# Substitutions in a minibinder against a restriction endonuclease

An arginine in a surface loop of the target offers a binder several kinds of contact: a charged tip, a long aliphatic stem and a backbone open to hydrogen bonding. The target is a restriction endonuclease from Actinomycetes, and the binder is a helical protein of 67 residues. All structures and binding outcomes described here are computed, not measured.

Target sequence: MGPRARYDTLIAPATRAIRSRAEQLPLDAVGKGLLATIHQYFAGRWSDFEACAVEIWRMLAPNTGITTVTRASRDYGRDATGTYQLGPVADRIPLDFVLEAKCYGPEKPVGVKETSRLISRIRHRMFGVLVTTSYVHEQAYREVRENQYPIVIISGRDIVDILRRKGYSTSTELEAWLRSAFPAE

Starting binder: GDSDETKREDRELKAFLKRARRLAKSEEFKRLADRVYAIVPKLDDDELANARMVMKYTYRLVMAEQQ

A model of the two together, with the target as the first chain:
């Protein structure tokens, strides 16, 4: 054993579990319906889903400060960034984040290509947020967790749980919110 | 329960920050580690998880730059 331990010999951190497809998607018909409602609402305009994903993140993380949703390039797509205020009101430490949003149907996973893009955007003192109406494929999930990339994964099941906690328990309630907050055009 | 798990995670993050501060040569990282260390007991479960992920990853990047 050398005179200085490498960072991989620090007190063993908890390994976060890798969730299966079943664990990442709602099991009940109502929950599945909520995701279908979102997917249908943003069909043909998936780049508009990015703003919705930011609001879902804010529901989970109310200490989020200013966020920016911008067009990333001439290619169809948008980037989201923001600052999360860590800690109590009197002593906040700002942590920057980058957010990737994928509005997929339940049979289409978020794969290694998508997670690799998000990983490439993470710099010092930042974390990533991945929001999807679907699930993250096992291979991509394993890459994120085994390499300890600082990425919060919000899957379809998590979206349903977040929405329910905020009072959006039916497709009617959810549709009303979507139309009000993210009007077409 | 949750309280016991949170207390264990607090101690683990504090121990990591103390060691990482000592081993890193970056003054910016040392200041960040000190600030995070001071607020660990005030962090909720989600904040602890996020802080741990960010601090460990930032430390890895700092150590790579020192090589």

That arginine is target Arg125. The binder's second helix lies against it and against target Leu86 and Ile93, while the third helix covers target Leu95, Phe127, Tyr149 and Pro150. Each variant is made from, and compared with, the best design so far, called the incumbent. Substituted residues always belong to the binder.

## Asp10 to Lys

Asp10, in the first helix, has no lasting contact with the target. Reversing its charge is predicted to be neutral, and the starting design remains the incumbent. Lys10 also finds no partner, which probably explains the result, although the binder shifts away from target Arg125 and picks up target Met126.

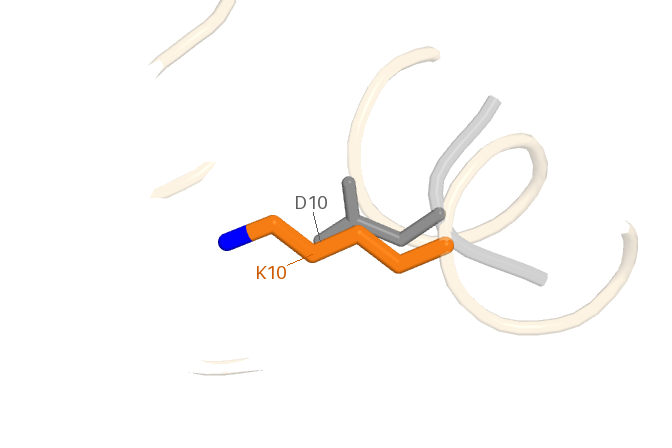
Asp10 to Lys, with the old side chain gray and the new one orange; target residues, otherwise blue, are too distant to appear. Dashes in these pictures mark polar contacts in a single prediction; only those that persist from model to model count as bonds in the text.

## Glu28 to Gln, Tyr57 to Trp and Leu61 to Gln

Glu28, in the second helix, forms a salt bridge with target Arg125. In the third helix, Tyr57 rests against target Ile122, Tyr149 and Pro150, and Leu61 against target His124. This variant is predicted to bind far more tightly and becomes the incumbent.

Trp57 keeps the tyrosine's partners and adds a hydrogen bond to the backbone of target Arg123. Gln61 stays on target His124, while Gln28 gives up the salt bridge. The new bond may help, but none of the substitutions can be credited alone.

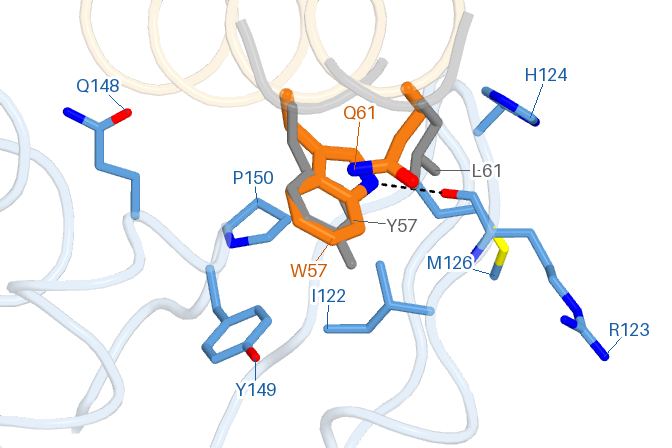
Tyr57 to Trp and Leu61 to Gln, near target Ile122, Arg123, His124, Tyr149 and Pro150.

## Gln61 to Leu

Gln61, which lies against target His124, returns to leucine. The substitution is expected to reduce affinity, so glutamine stays. Leu61 loses the histidine and only grazes target Arg123, while binder Asp45 reaches target Pro3. Glutamine seems to fit this polar loop better, at least with Trp57 a helical turn away.

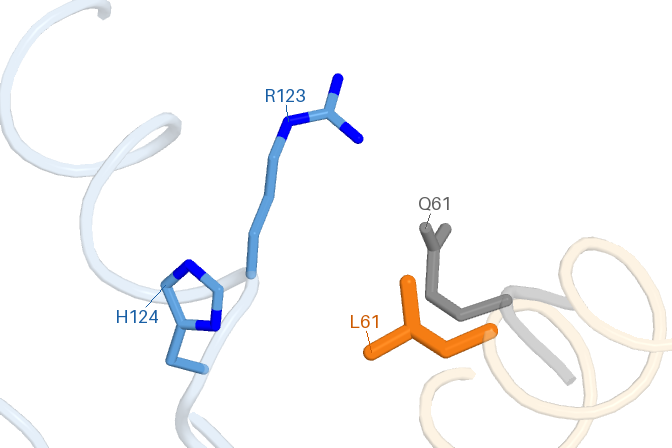
Gln61 to Leu, beside target Arg123 and His124.

## Met53 to Lys, Gln61 to Leu and Glu65 to Arg

Along the third helix, Met53 contacts target Phe127 and Pro150, Gln61 touches target His124, and Glu65 hydrogen-bonds to that histidine. The modelled interface deteriorates sharply, and the variant is set aside.

The binder can no longer be placed reliably, so its new contacts are unknown. A charge against a hydrophobic patch is a plausible cost, as is losing the glutamate's hydrogen bond, and Leu61 is already unfavorable in this background.

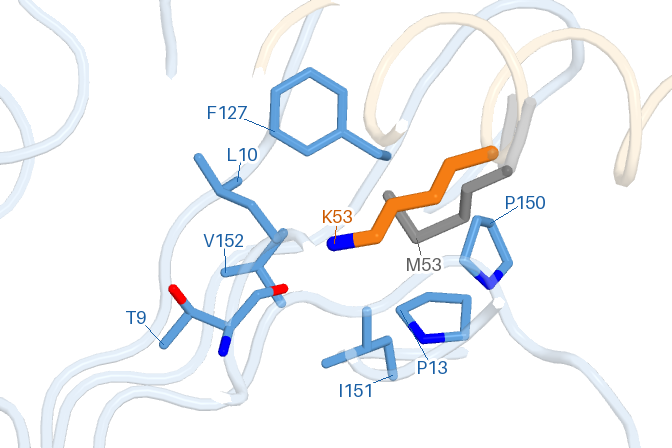
Met53 to Lys, laid onto the earlier design's pose, near target Phe127, Pro150 and Ile151.

## Leu43 to Ser, Arg60 to Gln and Glu65 to Ser

Leu43, in the loop between the second and third helices, leans on target Leu86. Arg60 hydrogen-bonds to the backbone of target Asn147, and Glu65 to target His124. The variant is predicted to bind far worse and is dropped.

No dependable binding geometry emerges. Each replacement is shorter, so hydrophobic packing and polar bonds may be lost together.

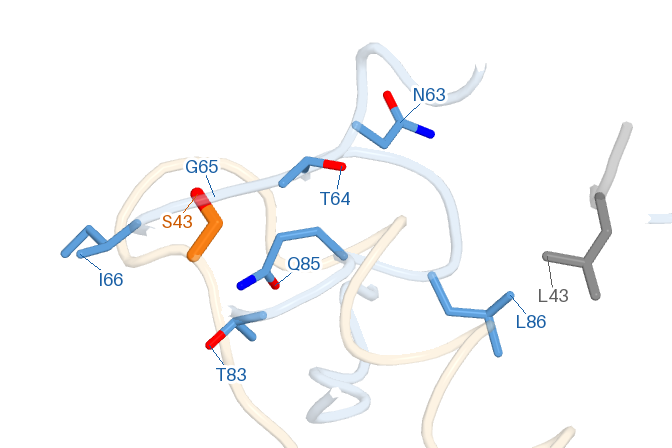
Leu43 to Ser, superimposed on the earlier design's pose, near target Asn63, Gln85 and Leu86.

## Ala51 to Leu, Thr58 to Gln and Arg60 to Tyr

In the third helix, Ala51 touches target Leu86, while Thr58 and Arg60 hydrogen-bond to the backbones of target Arg125 and Asn147, respectively. Together the substitutions are predicted to be strongly deleterious, and the incumbent stands.

The complex is too uncertain to show new contacts. Bonds to a backbone demand a particular reach and angle, which the replacements may lack, and the leucine may add crowding.

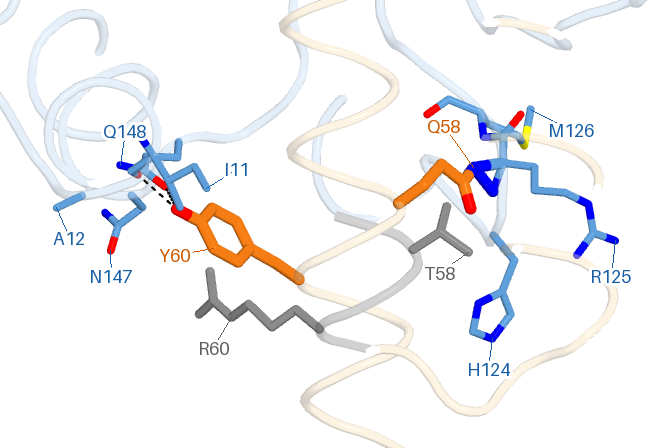
Arg60 to Tyr and Thr58 to Gln, with target His124, Arg125, Asn147 and Gln148.

## Ala51 to Leu

Here only Ala51, the small neighbor of target Leu86, changes. The variant is predicted to bind more weakly and is not kept.

Leu51 still touches target Leu86, but the binder moves, and its Leu43 and Glu47 lose their packing there. New contacts, including a salt bridge from binder Asp44 to target Arg6, apparently fail to compensate. The larger side chain probably acts as a wedge.

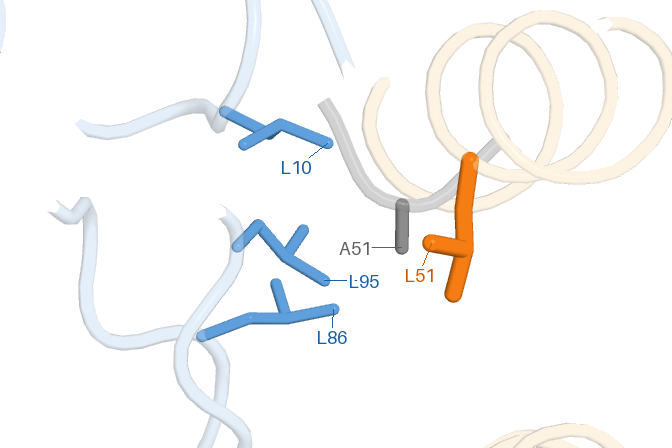
Ala51 to Leu, among target Leu10, Leu86 and Leu95.

## Trp57 to Ile

Trp57 covers target Ile122, Tyr149 and Pro150 and bonds to the backbone of target Arg123. Isoleucine is expected to reduce affinity greatly, so tryptophan is retained.

The variant has no well-defined position on the target. A short, branched side chain probably cannot span the surface that a flat aromatic ring covers.

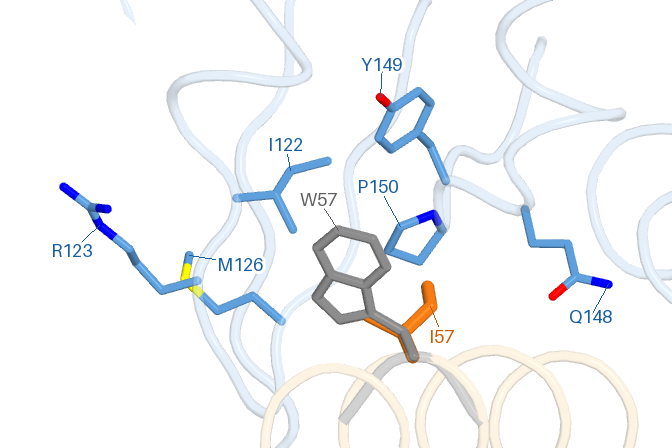
Trp57 to Ile, laid onto the earlier design's pose, facing target Ile122, Tyr149 and Pro150.

## Leu32 to Val, Leu43 to Glu and Asp45 to Leu

Leu32, in the second helix, lies along target Arg125, and Leu43 meets target Leu86. Asp45, early in the third helix, has no consistent partner. This combination is predicted to bind much more weakly and is discarded.

Its placement is unresolved. Putting a carboxylate against target Leu86 is a likely penalty, although the other substitutions may contribute.

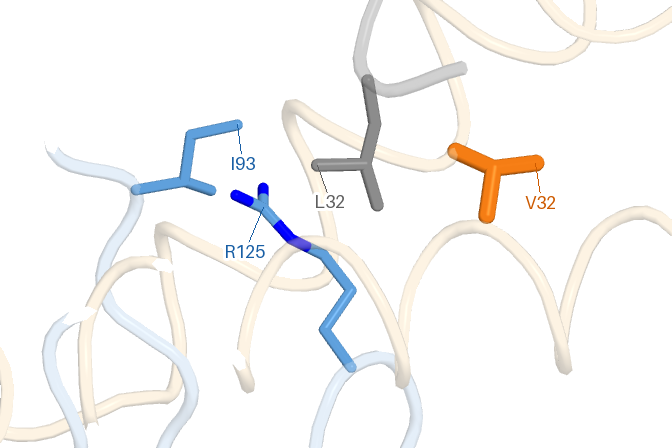
Leu32 to Val, superimposed on the earlier design's pose, near target Ile93 and Arg125.

## Asn50 to Ile

Asn50, in the third helix, touches target Tyr84. With isoleucine, the modelled interface improves greatly, and this variant becomes the incumbent.

Ile50 keeps that contact and also reaches target Ile11 and Phe127. Nearby, binder Asp46 gains hydrogen bonds to the backbones of target Ile11 and Ala12. The likely reason is that a nonpolar side chain fills this hydrophobic patch without the cost of stripping water from an amide.

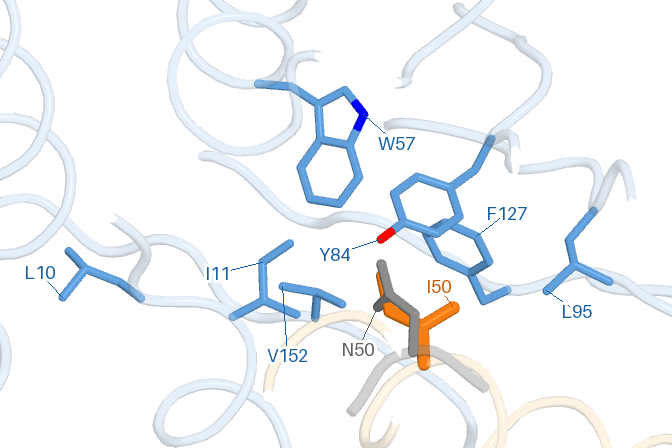
Asn50 to Ile, among target Ile11, Tyr84, Leu95 and Phe127.

## Thr6 to Asp, Met53 to Arg and Val62 to Arg

Thr6, in the first helix, makes no stable contact. Met53 now lies against target Thr15, Phe127, Pro150 and Ile151, and Val62 brushes target His124. The variant is predicted to bind worse, leaving the incumbent in place.

Asp6 stays free, and Arg62 settles against target His124. Arg53 bonds to the backbone of target Thr15 but leaves target Phe127 and Ile151 and approaches target Arg145. Binder Ile50 also loses target Ile11. Poorer packing and repulsion between arginines could both contribute.

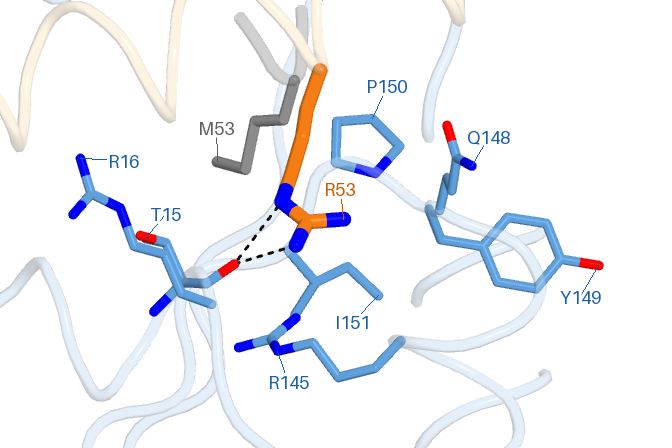
Met53 to Arg, near target Thr15, Arg145 and Pro150.

## Ile39 to Tyr, Asp46 to Tyr and Val54 to Leu

Ile39, in the second helix, contacts target Leu86, Asp91 and Ile93. Asp46 bonds to the target backbone at Ile11 and Ala12, and Val54 sits among target Leu95, Arg125, Met126 and Phe127. A large loss of affinity is predicted, and the variant is rejected.

Tyr39 hydrogen-bonds to target Asp91 but leaves target Leu86. Tyr46 trades the backbone bonds for one to target Arg165, and Leu54 keeps the valine's partners. Binder Arg35 and Lys42 lose contacts with target Arg92 and Pro88, respectively, suggesting that added bulk disturbs the fit along that loop.

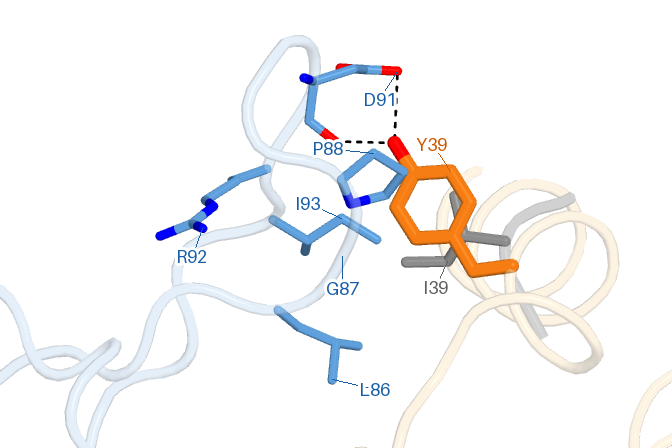
Ile39 to Tyr, beside target Leu86, Pro88, Asp91 and Ile93.

## Asp46 to Gln, Met53 to Leu and Val54 to Phe

Asp46 holds the target backbone at Ile11 and Ala12, while Met53 and Val54 share target Phe127. Replacing them is predicted to leave binding about the same, so the incumbent is unchanged.

Gln46 bonds instead to target Tyr84 and the backbone of target Leu60. Leu53 and Phe54 both lose target Phe127 but retain other packing. Gains and losses may roughly cancel.

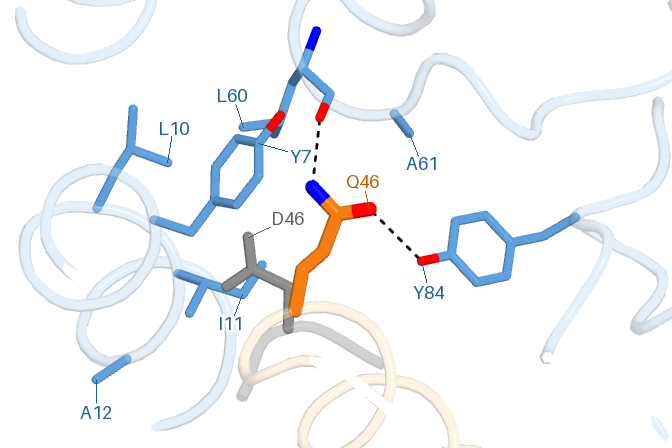
Asp46 to Gln, with target Ile11, Ala12, Leu60 and Tyr84.

## Asp2 to Pro, Leu43 to Tyr and Ala51 to Gly

Asp2, near the binder's amino terminus, skims target Arg6, while Leu43 and Ala51 both meet target Leu86. The modelled interface deteriorates severely, and these substitutions are not carried forward.

No trustworthy arrangement is available to inspect. Tyrosine may be too bulky beside target Leu86, and glycine both removes a contacting methyl group and tends to destabilize helices.

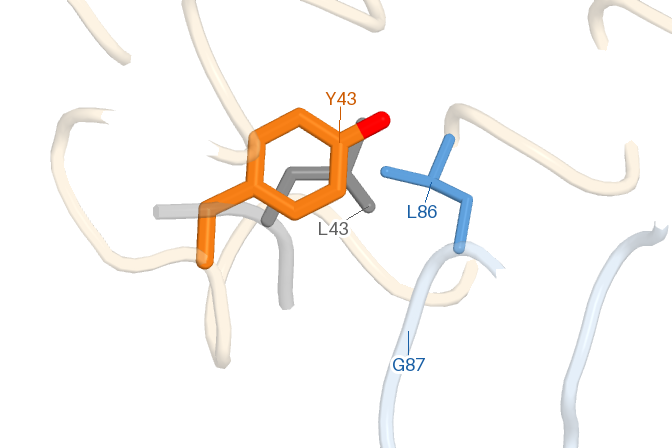
Leu43 to Tyr, next to target Leu86 and Gly87.

## Asp10 to Lys, Trp57 to Tyr and Gln61 to Leu

Asp10 still has no regular partner. Trp57 covers target Ile122, Tyr149 and Pro150 and bonds to target Arg123, while Gln61 touches target His124. The variant is predicted to bind better and becomes the incumbent.

Lys10 remains free. Tyr57 keeps the packing without the hydrogen bond, and Leu61 lies against both target Arg123 and His124. The contacts do not fully explain the gain. Leucine is unfavorable in the earlier Trp57 and Asn50 background, so its effect may depend on its neighbors.

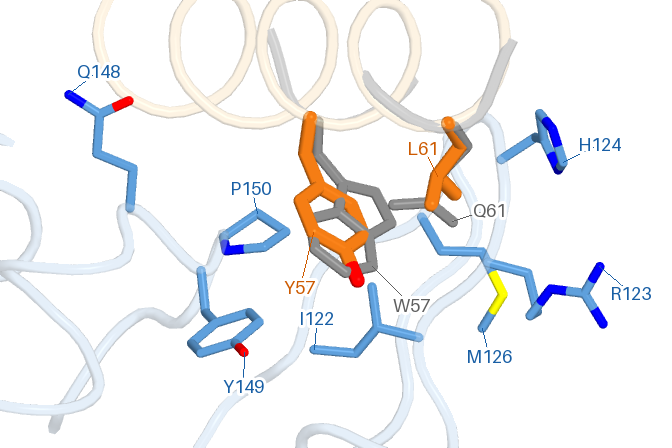
Trp57 to Tyr and Gln61 to Leu, near target Ile122, Arg123, His124, Tyr149 and Pro150.

## Arg35 to Lys, Val36 to Met and Tyr57 to Phe

In the second helix, Arg35 bonds to the backbone of target Arg92 and rests on target Ile93, which Val36 just reaches. Tyr57 covers target Ile122, Tyr149 and Pro150. The substitutions are predicted to be neutral together, and the incumbent stays.

Lys35 loses the backbone bond, Met36 contacts target Leu86 and Ile93, and Phe57 preserves the ring's packing. The ring at position 57 probably matters more than its hydroxyl, although compensation among the substitutions is possible.

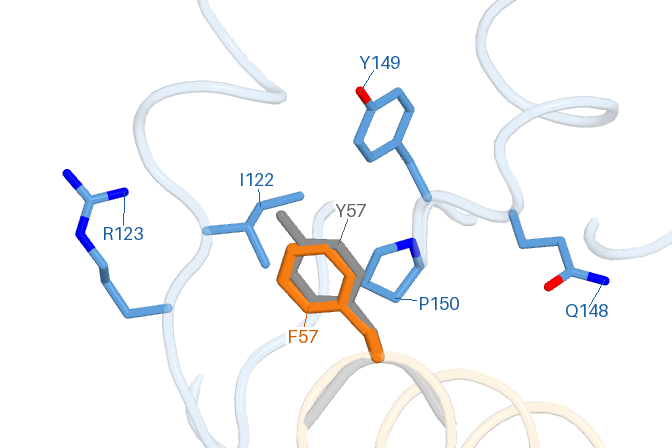
Tyr57 to Phe, facing target Ile122, Tyr149 and Pro150.

## The resulting design

The best design overall is the incumbent produced by Asp10 to Lys, Trp57 to Tyr and Gln61 to Leu.

Final binder: GDSDETKREKRELKAFLKRARRLAKSEQFKRLADRVYAIVPKLDDDELAIARMVMKYTYRLVMAEQQ

It is predicted to bind far better than the start, with a confidently modelled interface. Because positions 57 and 61 have reverted, it differs only by Asp10 to Lys, Glu28 to Gln and Asn50 to Ile. Of these, only Ile50 is shown to give a predicted gain as a single substitution.

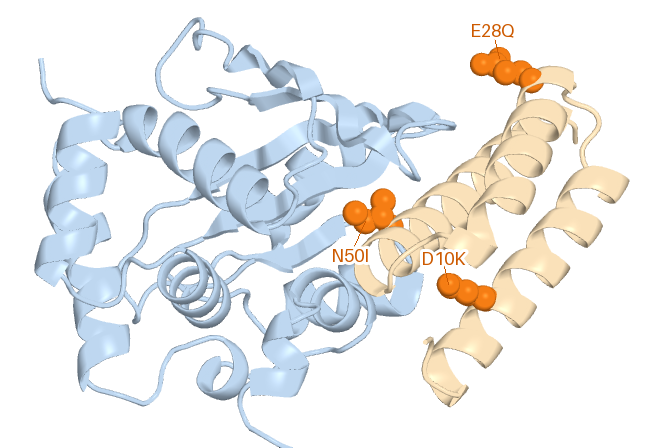
The final complex, with the target pale blue, the binder pale orange and side chains that differ from the start as orange spheres.

## What this target wants from a binder

The predictions favor a hydrophobic face on the third helix. They support isoleucine at binder position 50 against target Ile11, Tyr84 and Phe127, nonpolar side chains at binder positions 53 and 54, and an aromatic ring at 57 over target Ile122, Tyr149 and Pro150. The choice between leucine and glutamine at binder position 61 appears to depend on context.

Around target Leu86, they favor the close fit of binder Ile39, Leu43 and a small Ala51. Binder Arg35, Asp46, Glu47, Thr58 and Arg60 border the packing with hydrogen bonds to the target backbone, and Glu65 bonds to target His124, although none of these is tested alone.

The predictions argue directly against leucine at binder position 51 and isoleucine at 57. Less certainly, because the evidence comes from combined substitutions, they also discourage a positive charge at 53 and polar, charged or bulky replacements for Leu43.